Tuning a nanobody against a MarR family regulator

The starting design was a nanobody that sat against a largely helical face of a MarR family transcriptional regulator from the melanogaster group.

Target sequence: MSSENSSDYREKEDDDMERIVWEGMDVLGASISKMTILQMVSVATDQKVLKIVDSVDEAIDNLIGKGLVCKQNGKYQIVNSKESAAELEKIGV

Starting nanobody: QVQLQESGGGLVQAGGSLRLSCAASGTISSDDFLGWYRQAPGKEREFVATILNPAFIEYADSVKGRFTISRDNAKNTVYLQMNSLKPEDTAVYYCAVHTFRGRILKYWGQGTQVTVSS

Predicted complex (target, then binder):
């Protein structure tokens, strides 16, 4: 396996994680804890929490940086506004 | 595929209690999130509580400490125990099932009216 194939696969997986996290949060329609996000993603991907915690953390940080998720009082909430529509399209939402 | 029917709503005085039940006609997986939402007149439907299992429960801040969600997988049923009810809790309460394994889907119940009088 070449390193290019591994790198390409990793980029697709990262983009998929951001979409899964955001869409799952949108479906729940809640201000929710990181533990609930981890459990939701664990179910969605059929992977144990310990395997996904780093990628979910990275996805949440990226979503915050893009203005698609905000953190308040130790919980996370989606942002779905006119200003966020272009960023949502980029992650496949 | 999954049909949901709420029961247990009614008229209650402020400070009182009600217990809502929601029975599913189809199979619910232990991997499905079960939840309660509510819609007051003139407002959008809002989240109340969700449960995957006893270790993964989430509540809206407005009900935390007063409401308790639980599920009985053998009976395909989710419950909402509502204590210390306030007039602001008046709404139609909807049961929901969210699947995340495979397709992301949401199933809704028909709703049950809860009215809290002062």
């Amino acid at each position: 396996m070449s390193s290019e194939n591994s790198s390409d696969y990793r980029e697709k997986e990262d983009d998929d994680m951001e979409r899964i996290v955001w869409e799952g949060m949108d479906v729940l329609g809640a201000s929710i804890s990181k533990m609930t996000i981890l459990q939701m993603v664990s179910v969605a991907t059929d992977q144990k929490v310990l395997k996904i915690v780093d990628s979910v953390d990275e996805a949440i940080d990226n979503l915050i940086g893009k203005g698609l998720v905000c953190k308040q009082n130790g919980k996370y909430q989606i942002v779905n506004s006119k200003e966020s529509a272009a960023e949502l399209e980029k992650i496949g939402v | 595929q999954v049909q949901l029917q709420e029961s247990g709503g009614g008229l209650v005085q402020a400070g009182g209690s009600l217990r809502l039940s929601c029975a599913a006609s189809g199979t619910i997986s232990s991997d499905d999130f079960l939840g309660w939402y509510r819609q007051a007149p003139g407002k959008e439907r809002e989240f109340v509580a969700t449960i995957l299992n006893p270790a993964f429960i989430e509540y809206a801040d407005s009900v935390k400490g007063r409401f308790t969600i639980s599920r009985d997988n053998a009976k395909n049923t989710v419950y909402l125990q509502m204590n210390s009810l306030k007039p602001e809790d008046t709404a139609v309460y909807y049961c929901a099932v969210h699947t995340f394994r495979g397709r992301i889907l949401k199933y809704w119940g028909q709703g049950t009216q809860v009215t809290v009088s002062s």

Numbering runs sequentially along each chain, not by an antibody scheme. All structures and changes in binding were computed, not measured.

The nanobody's CDR3 lay over target V27, L28 and M40, while F33 in CDR1 met target L28, Q39 and M40. CDR2 ran past target I32 to Q39 and reached K75. Framework Y37 hydrogen-bonded to the backbone of target L28, F47 rested on target A30, and D61 paired with target K75. This design was the first lead, and each candidate carried nanobody substitutions made on the current lead.

1. K106F replaced a CDR3 lysine that lay against target V27. My read of the prediction was probably no real difference in affinity, so the lead stayed. The ring only grazed V27, and nanobody H98 gained a hydrogen bond to that residue's backbone. The lysine's contact apparently mattered little.

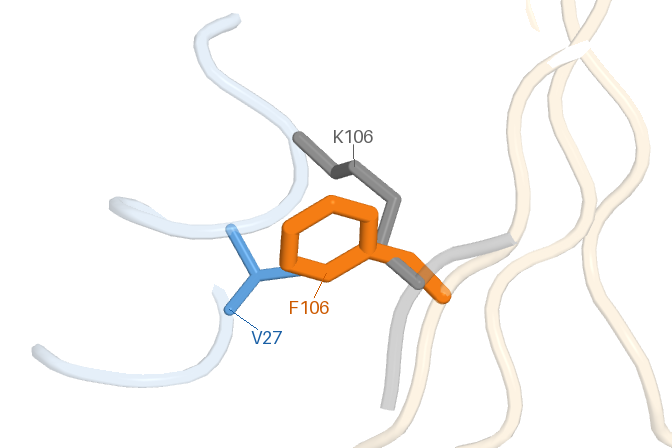
K106F beside target V27, with the old side chain gray, the new one orange and target residues blue. Only one of the repeated predictions is pictured each time, with dashes for its possible hydrogen bonds; a bond that most other predictions lack is treated as absent in the text.

2. F33K put a charge in place of the CDR1 ring that met target L28, Q39 and M40. It seemed to diminish predicted affinity sharply and was dropped. No reliable pose emerged, plausibly because burying lysine against leucine and methionine is costly.

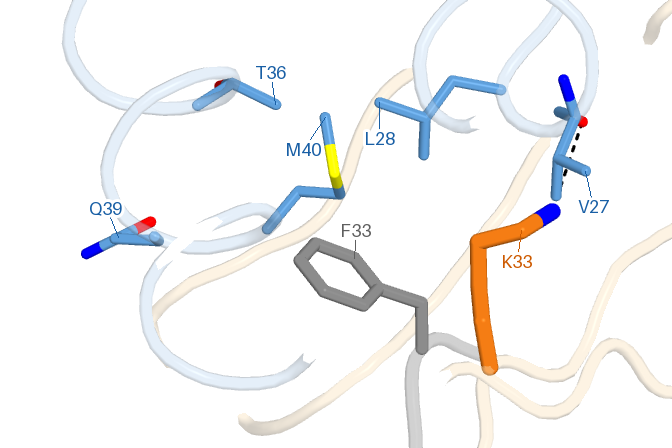
F33K with target L28, Q39 and M40.

3. F33H tried a smaller, polar ring against the same target residues. Its predicted affinity came out far behind the current lead's, which stood. The pose was again uncertain, suggesting that this site needed a hydrophobic surface as well as a flat shape.

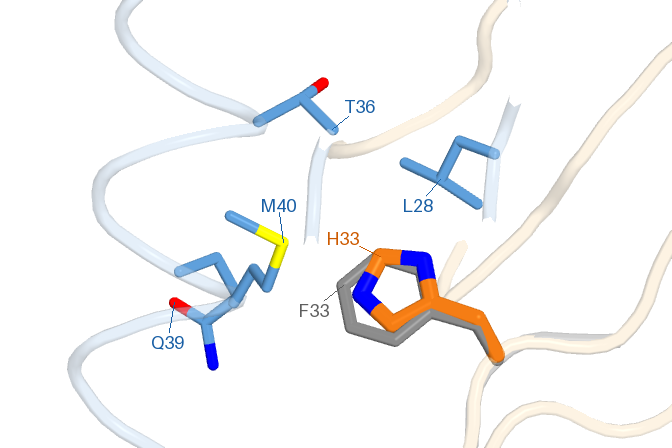
F33H with target L28, Q39 and M40.

4. E58L and I104V came together. In CDR2, E58 had touched target I32, hydrogen-bonded to S33 and T36, and formed a salt bridge with K75; in CDR3, I104 had touched target V27. Predicted affinity trailed the current lead's by a wide margin, and both were discarded. The pose shifted, putting L58 on target L28 and T36 and V104 on target E23, while nanobody D61 also lost K75. Removing the glutamate's polar network was the likelier cause, though it was not tested alone.

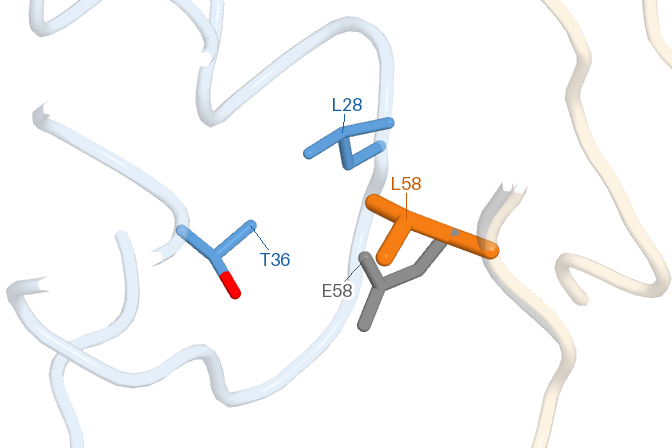
E58L with target L28 and T36, the old binder laid onto the new pose.

5. F100Y and L105Y both altered CDR3. F100 had nestled among target G24, V27, L28, M40 and A44, whereas L105 had no lasting contact. For predicted binding, the pair was detrimental and was not kept. Y100 hydrogen-bonded to the target's G24 backbone and reached V43 but left V27 and L28; Y105 found no steady partner. Either substitution could have been responsible.

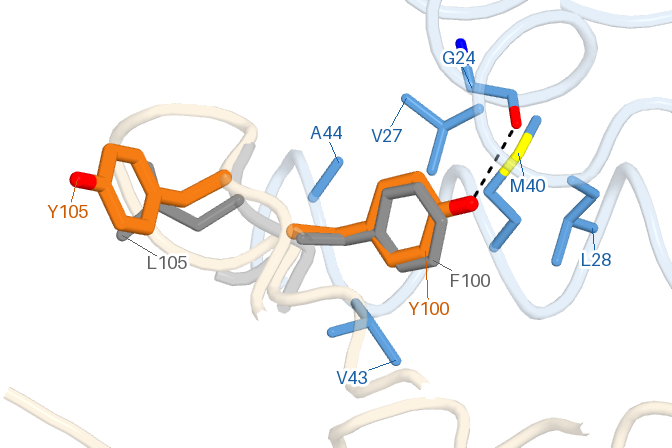
F100Y and L105Y with target G24, V27, L28, M40, V43 and A44.

6. F56L and R101E changed a CDR2 ring lying on target M35 and Q39 and a CDR3 arginine paired with target D46. I read the prediction as a probable loss in affinity, leaving the lead in place. L56 kept both contacts and added target T36, but E101 merely brushed target V43, and nanobody D61 lost its bridge to target K75. Placing an acid near D46 was a plausible, unproven culprit.

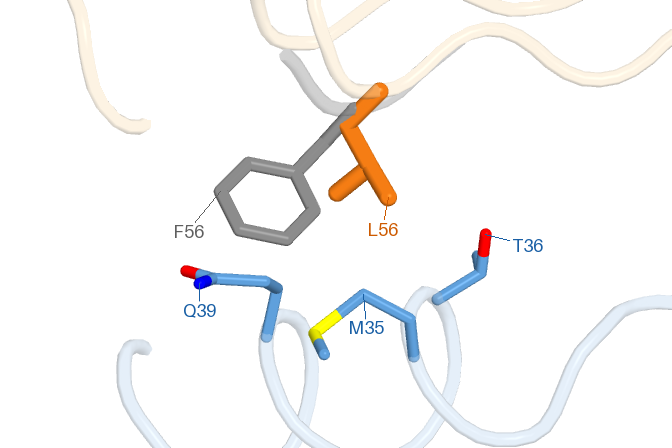
F56L with target M35, T36 and Q39.

7. L52N exchanged a CDR2 leucine resting on target Q39 for an amide. It seemed to enhance predicted affinity and became the current lead. N52 kept the contact and added a hydrogen bond to Q39, probably satisfying a polar group that leucine could only cover. Nanobody K64 also no longer sat near the like charge of target K75.

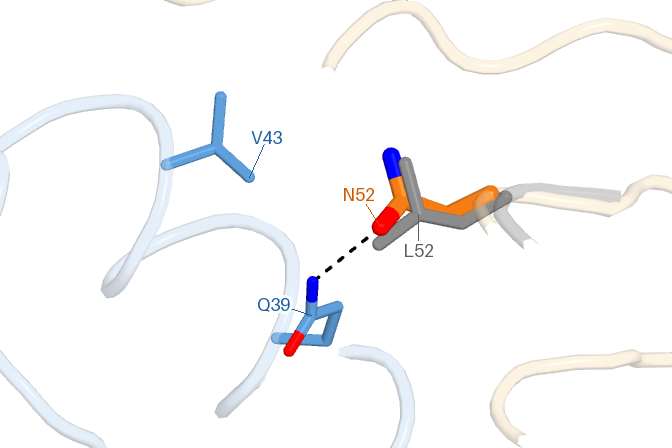
L52N with target Q39 and V43.

8. Y59W enlarged a CDR2 residue whose backbone hydrogen-bonded to target K75. Its predicted affinity came out about even with the current lead's, so tyrosine stayed. The bond persisted, as one would expect of a contact made through the main chain.

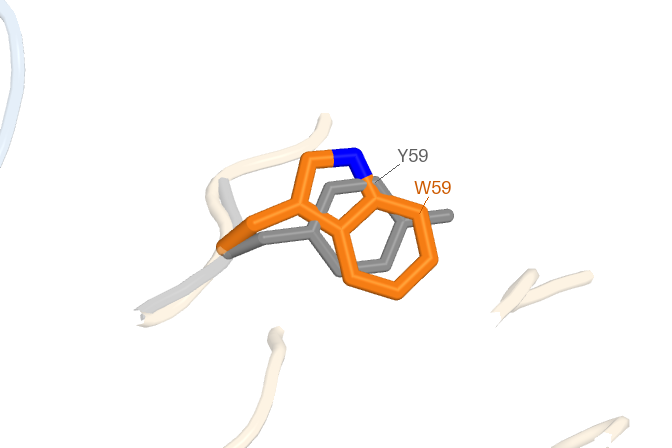
Y59W, with no target residue close enough to draw.

9. R101W removed the CDR3 arginine's salt bridge to target D46. The predicted affinity trailed that of the current lead, and arginine was retained. Tryptophan settled on target V43, and nanobody K64 again approached target K75. Hydrophobic contact apparently could not repay the lost charge pair.

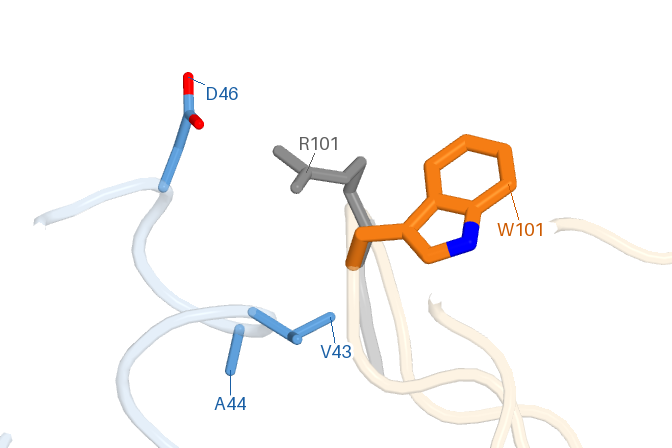
R101W with target V43, A44 and D46.

10. I57V and K106A trimmed a CDR2 residue with no steady target contact and the CDR3 lysine on target V27. For predicted binding they were beneficial, and both entered the current lead. Neither new side chain engaged the target, but nanobody H98 gained contact with target L28 and a hydrogen bond to the V27 backbone. That bond had appeared before without benefit, so the contacts did not clearly explain the gain.

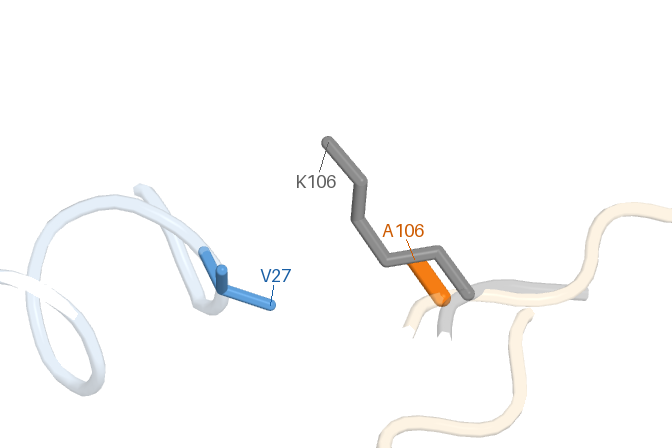
K106A beside target V27.

11. I104F put a ring where a CDR3 isoleucine had touched target V27. My read of the prediction was a probable gain in affinity, and this became the current lead. F104 lay against target E23, G24 and A44. Glycine and alanine leave room on a helix surface, which the broad ring likely filled.

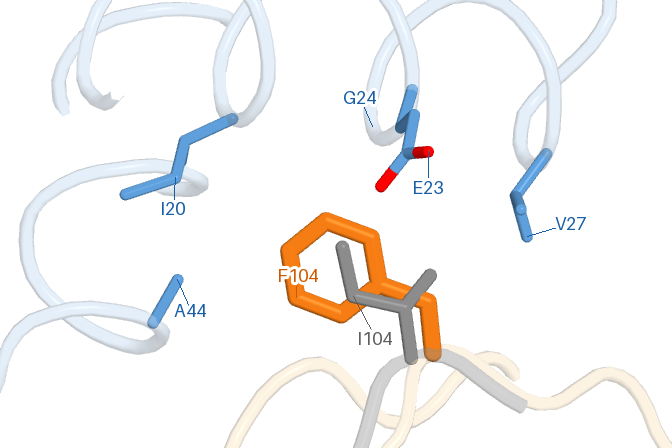
I104F with target E23, G24, V27 and A44.

12. F100Y returned alone, adding a hydroxyl to the ring among target G24, V27, L28, M40, V43 and A44. It seemed to leave predicted affinity intact and was not adopted. Tyrosine again appeared to trade V27 and L28 for a hydrogen bond to the G24 backbone. This cast suspicion on L105Y in candidate 5, although the lead had since changed.

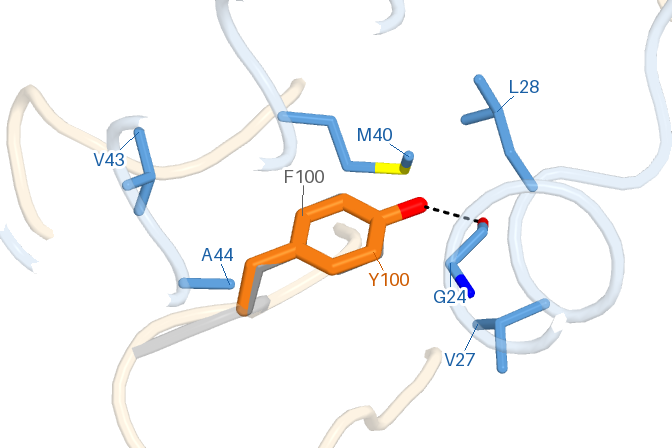
F100Y with target G24, V27, L28, M40, V43 and A44.

13. L105H changed a CDR3 leucine that only skimmed target V27. Its predicted affinity came out roughly level with the current lead's, so leucine remained. Histidine skimmed V27 too, presumably too peripheral to matter.

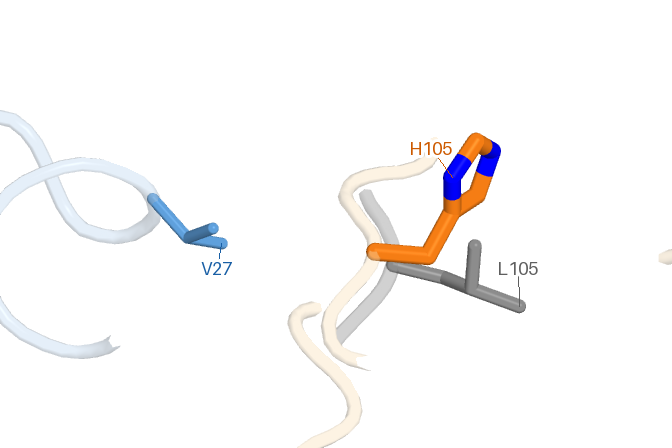
L105H beside target V27.

14. F33T shrank the CDR1 ring, which now lay on target Q39 and M40. Predicted affinity fell short of the current lead's, and the ring was kept. Threonine touched target L28 instead, while nanobody N52 and F100 lost packing against target Q39 and A44, respectively. The large hydrophobic ring probably supported its neighbors as well as making its own contacts.

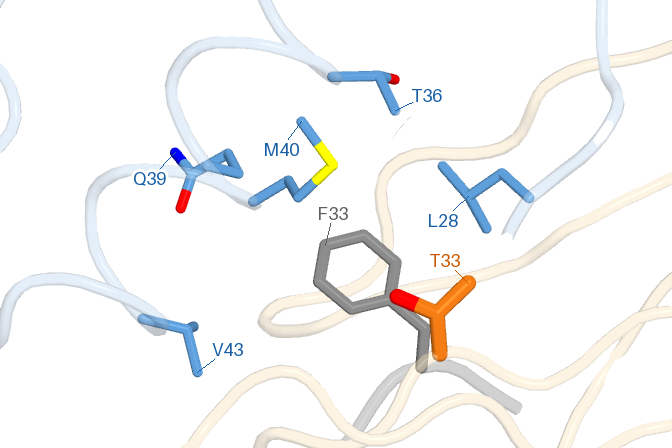
F33T with target L28, Q39 and M40.

15. N52D and L105R placed charges at the CDR2 amide bonded to target Q39 and the CDR3 leucine grazing target V27. For predicted binding, the combination was detrimental and was set aside. D52 touched Q39 without the hydrogen bond, nanobody F56 lost Q39, and R105 remained peripheral. A poorer fit around Q39 may have contributed, but the two effects were not separated.

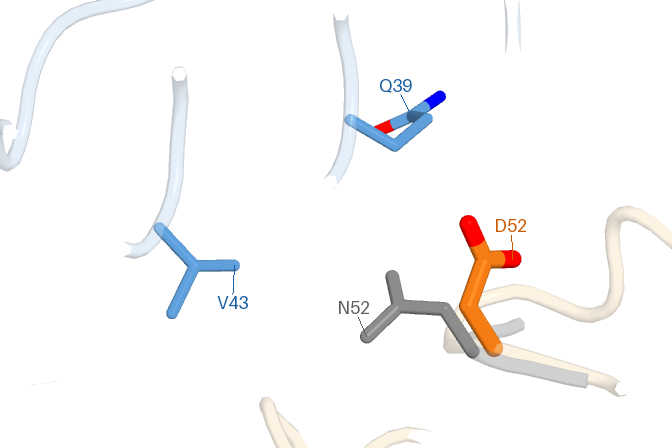
N52D with target Q39 and V43.

16. N52S and F100M shortened the partner of target Q39 and removed the CDR3 ring spanning target G24 to A44. I read the prediction as a likely loss in affinity, and the lead held. S52 hardly reached Q39, M100 kept only target M40 and V43, and nanobody R101 lost its bridge to target D46. Either substitution could have loosened the fit.

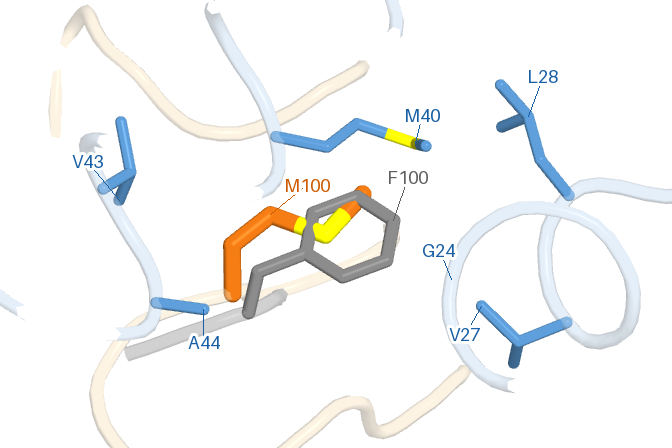
F100M with target G24, V27, L28, M40, V43 and A44.

17. H98F replaced the CDR3 histidine that touched target V27 and L28 and hydrogen-bonded to the V27 backbone. It seemed to leave predicted affinity about the same, so histidine stayed. Phenylalanine kept both packing contacts without the bond, suggesting that the bond was dispensable or offset by a more hydrophobic ring.

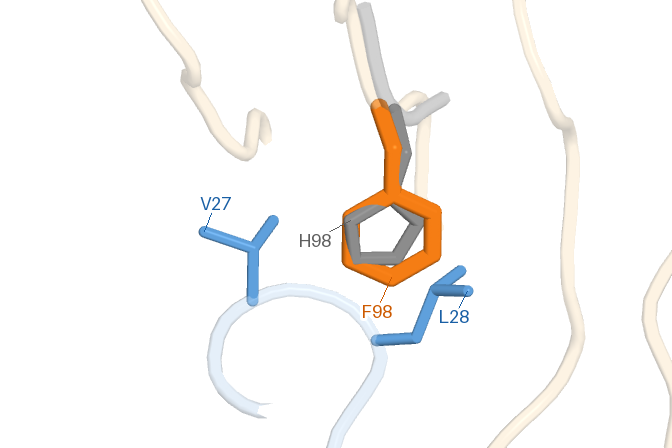
H98F with target V27 and L28.

18. F100N and R101H altered CDR3's ring on the hydrophobic patch around target M40 and its salt bridge to target D46. Predicted affinity came out behind the current lead's, and neither was kept. Both new residues touched target V43, and N100 made a backbone hydrogen bond with target A44. These apparently did not replace the broad packing and the charge pair.

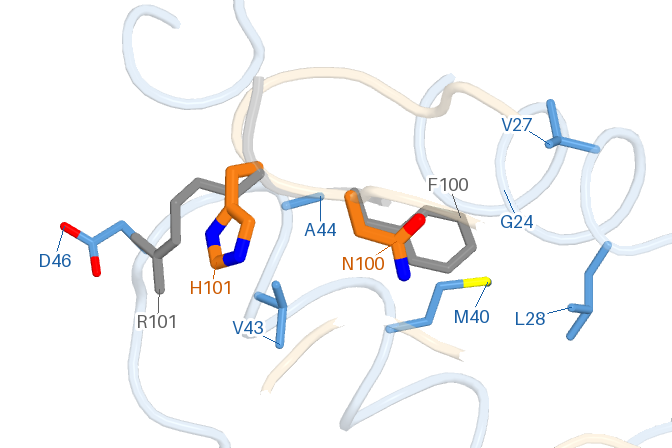
F100N and R101H with target M40, V43, A44 and D46.

19. N52D and H98Y changed the residues hydrogen-bonded to target Q39 and the target V27 backbone. Predicted affinity trailed the current lead's badly, and both were rejected. D52 still bonded to Q39 but no longer packed against it. Y98 touched target V27 and L28 without the backbone bond, while nanobody F100 lost target G24 and V27. Tyrosine may have crowded F100, though aspartate could share the blame.

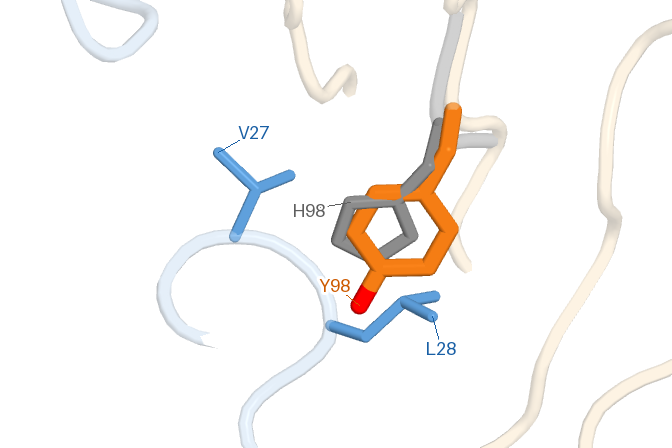
H98Y with target V27 and L28, the old binder laid onto the new pose.

The best design overall was candidate 11, carrying L52N, I57V, K106A and I104F. It had a confidently modelled interface and was predicted to bind far better than the start.

Final nanobody: QVQLQESGGGLVQAGGSLRLSCAASGTISSDDFLGWYRQAPGKEREFVATINNPAFVEYADSVKGRFTISRDNAKNTVYLQMNSLKPEDTAVYYCAVHTFRGRFLAYWGQGTQVTVSS

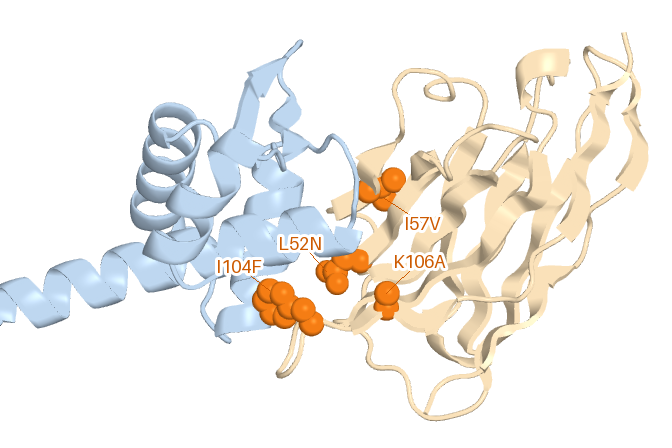
The final complex, with the target pale blue, the binder pale orange and side chains that differ from the start as orange spheres.

The predictions favored hydrophobic rings on the target's helical face: binder F33 against target Q39 and M40, binder F100 across the patch from target G24 to A44, and binder F104 over target G24 and A44. Tyrosine was tolerated at binder position 100, and histidine or phenylalanine served at 98.

Around that core, they favored matched polar partners: binder N52 for target Q39, binder R101 for target D46 and, on less direct evidence, binder E58 for target S33, T36 and K75. Binder positions 59, 105 and 106 accepted some variation. The predictions argued against polar or charged residues at binder position 33 and against giving up the arginine at 101. Combinations that removed E58, replaced N52 with aspartate or serine, or took the ring from position 100 were also disfavored.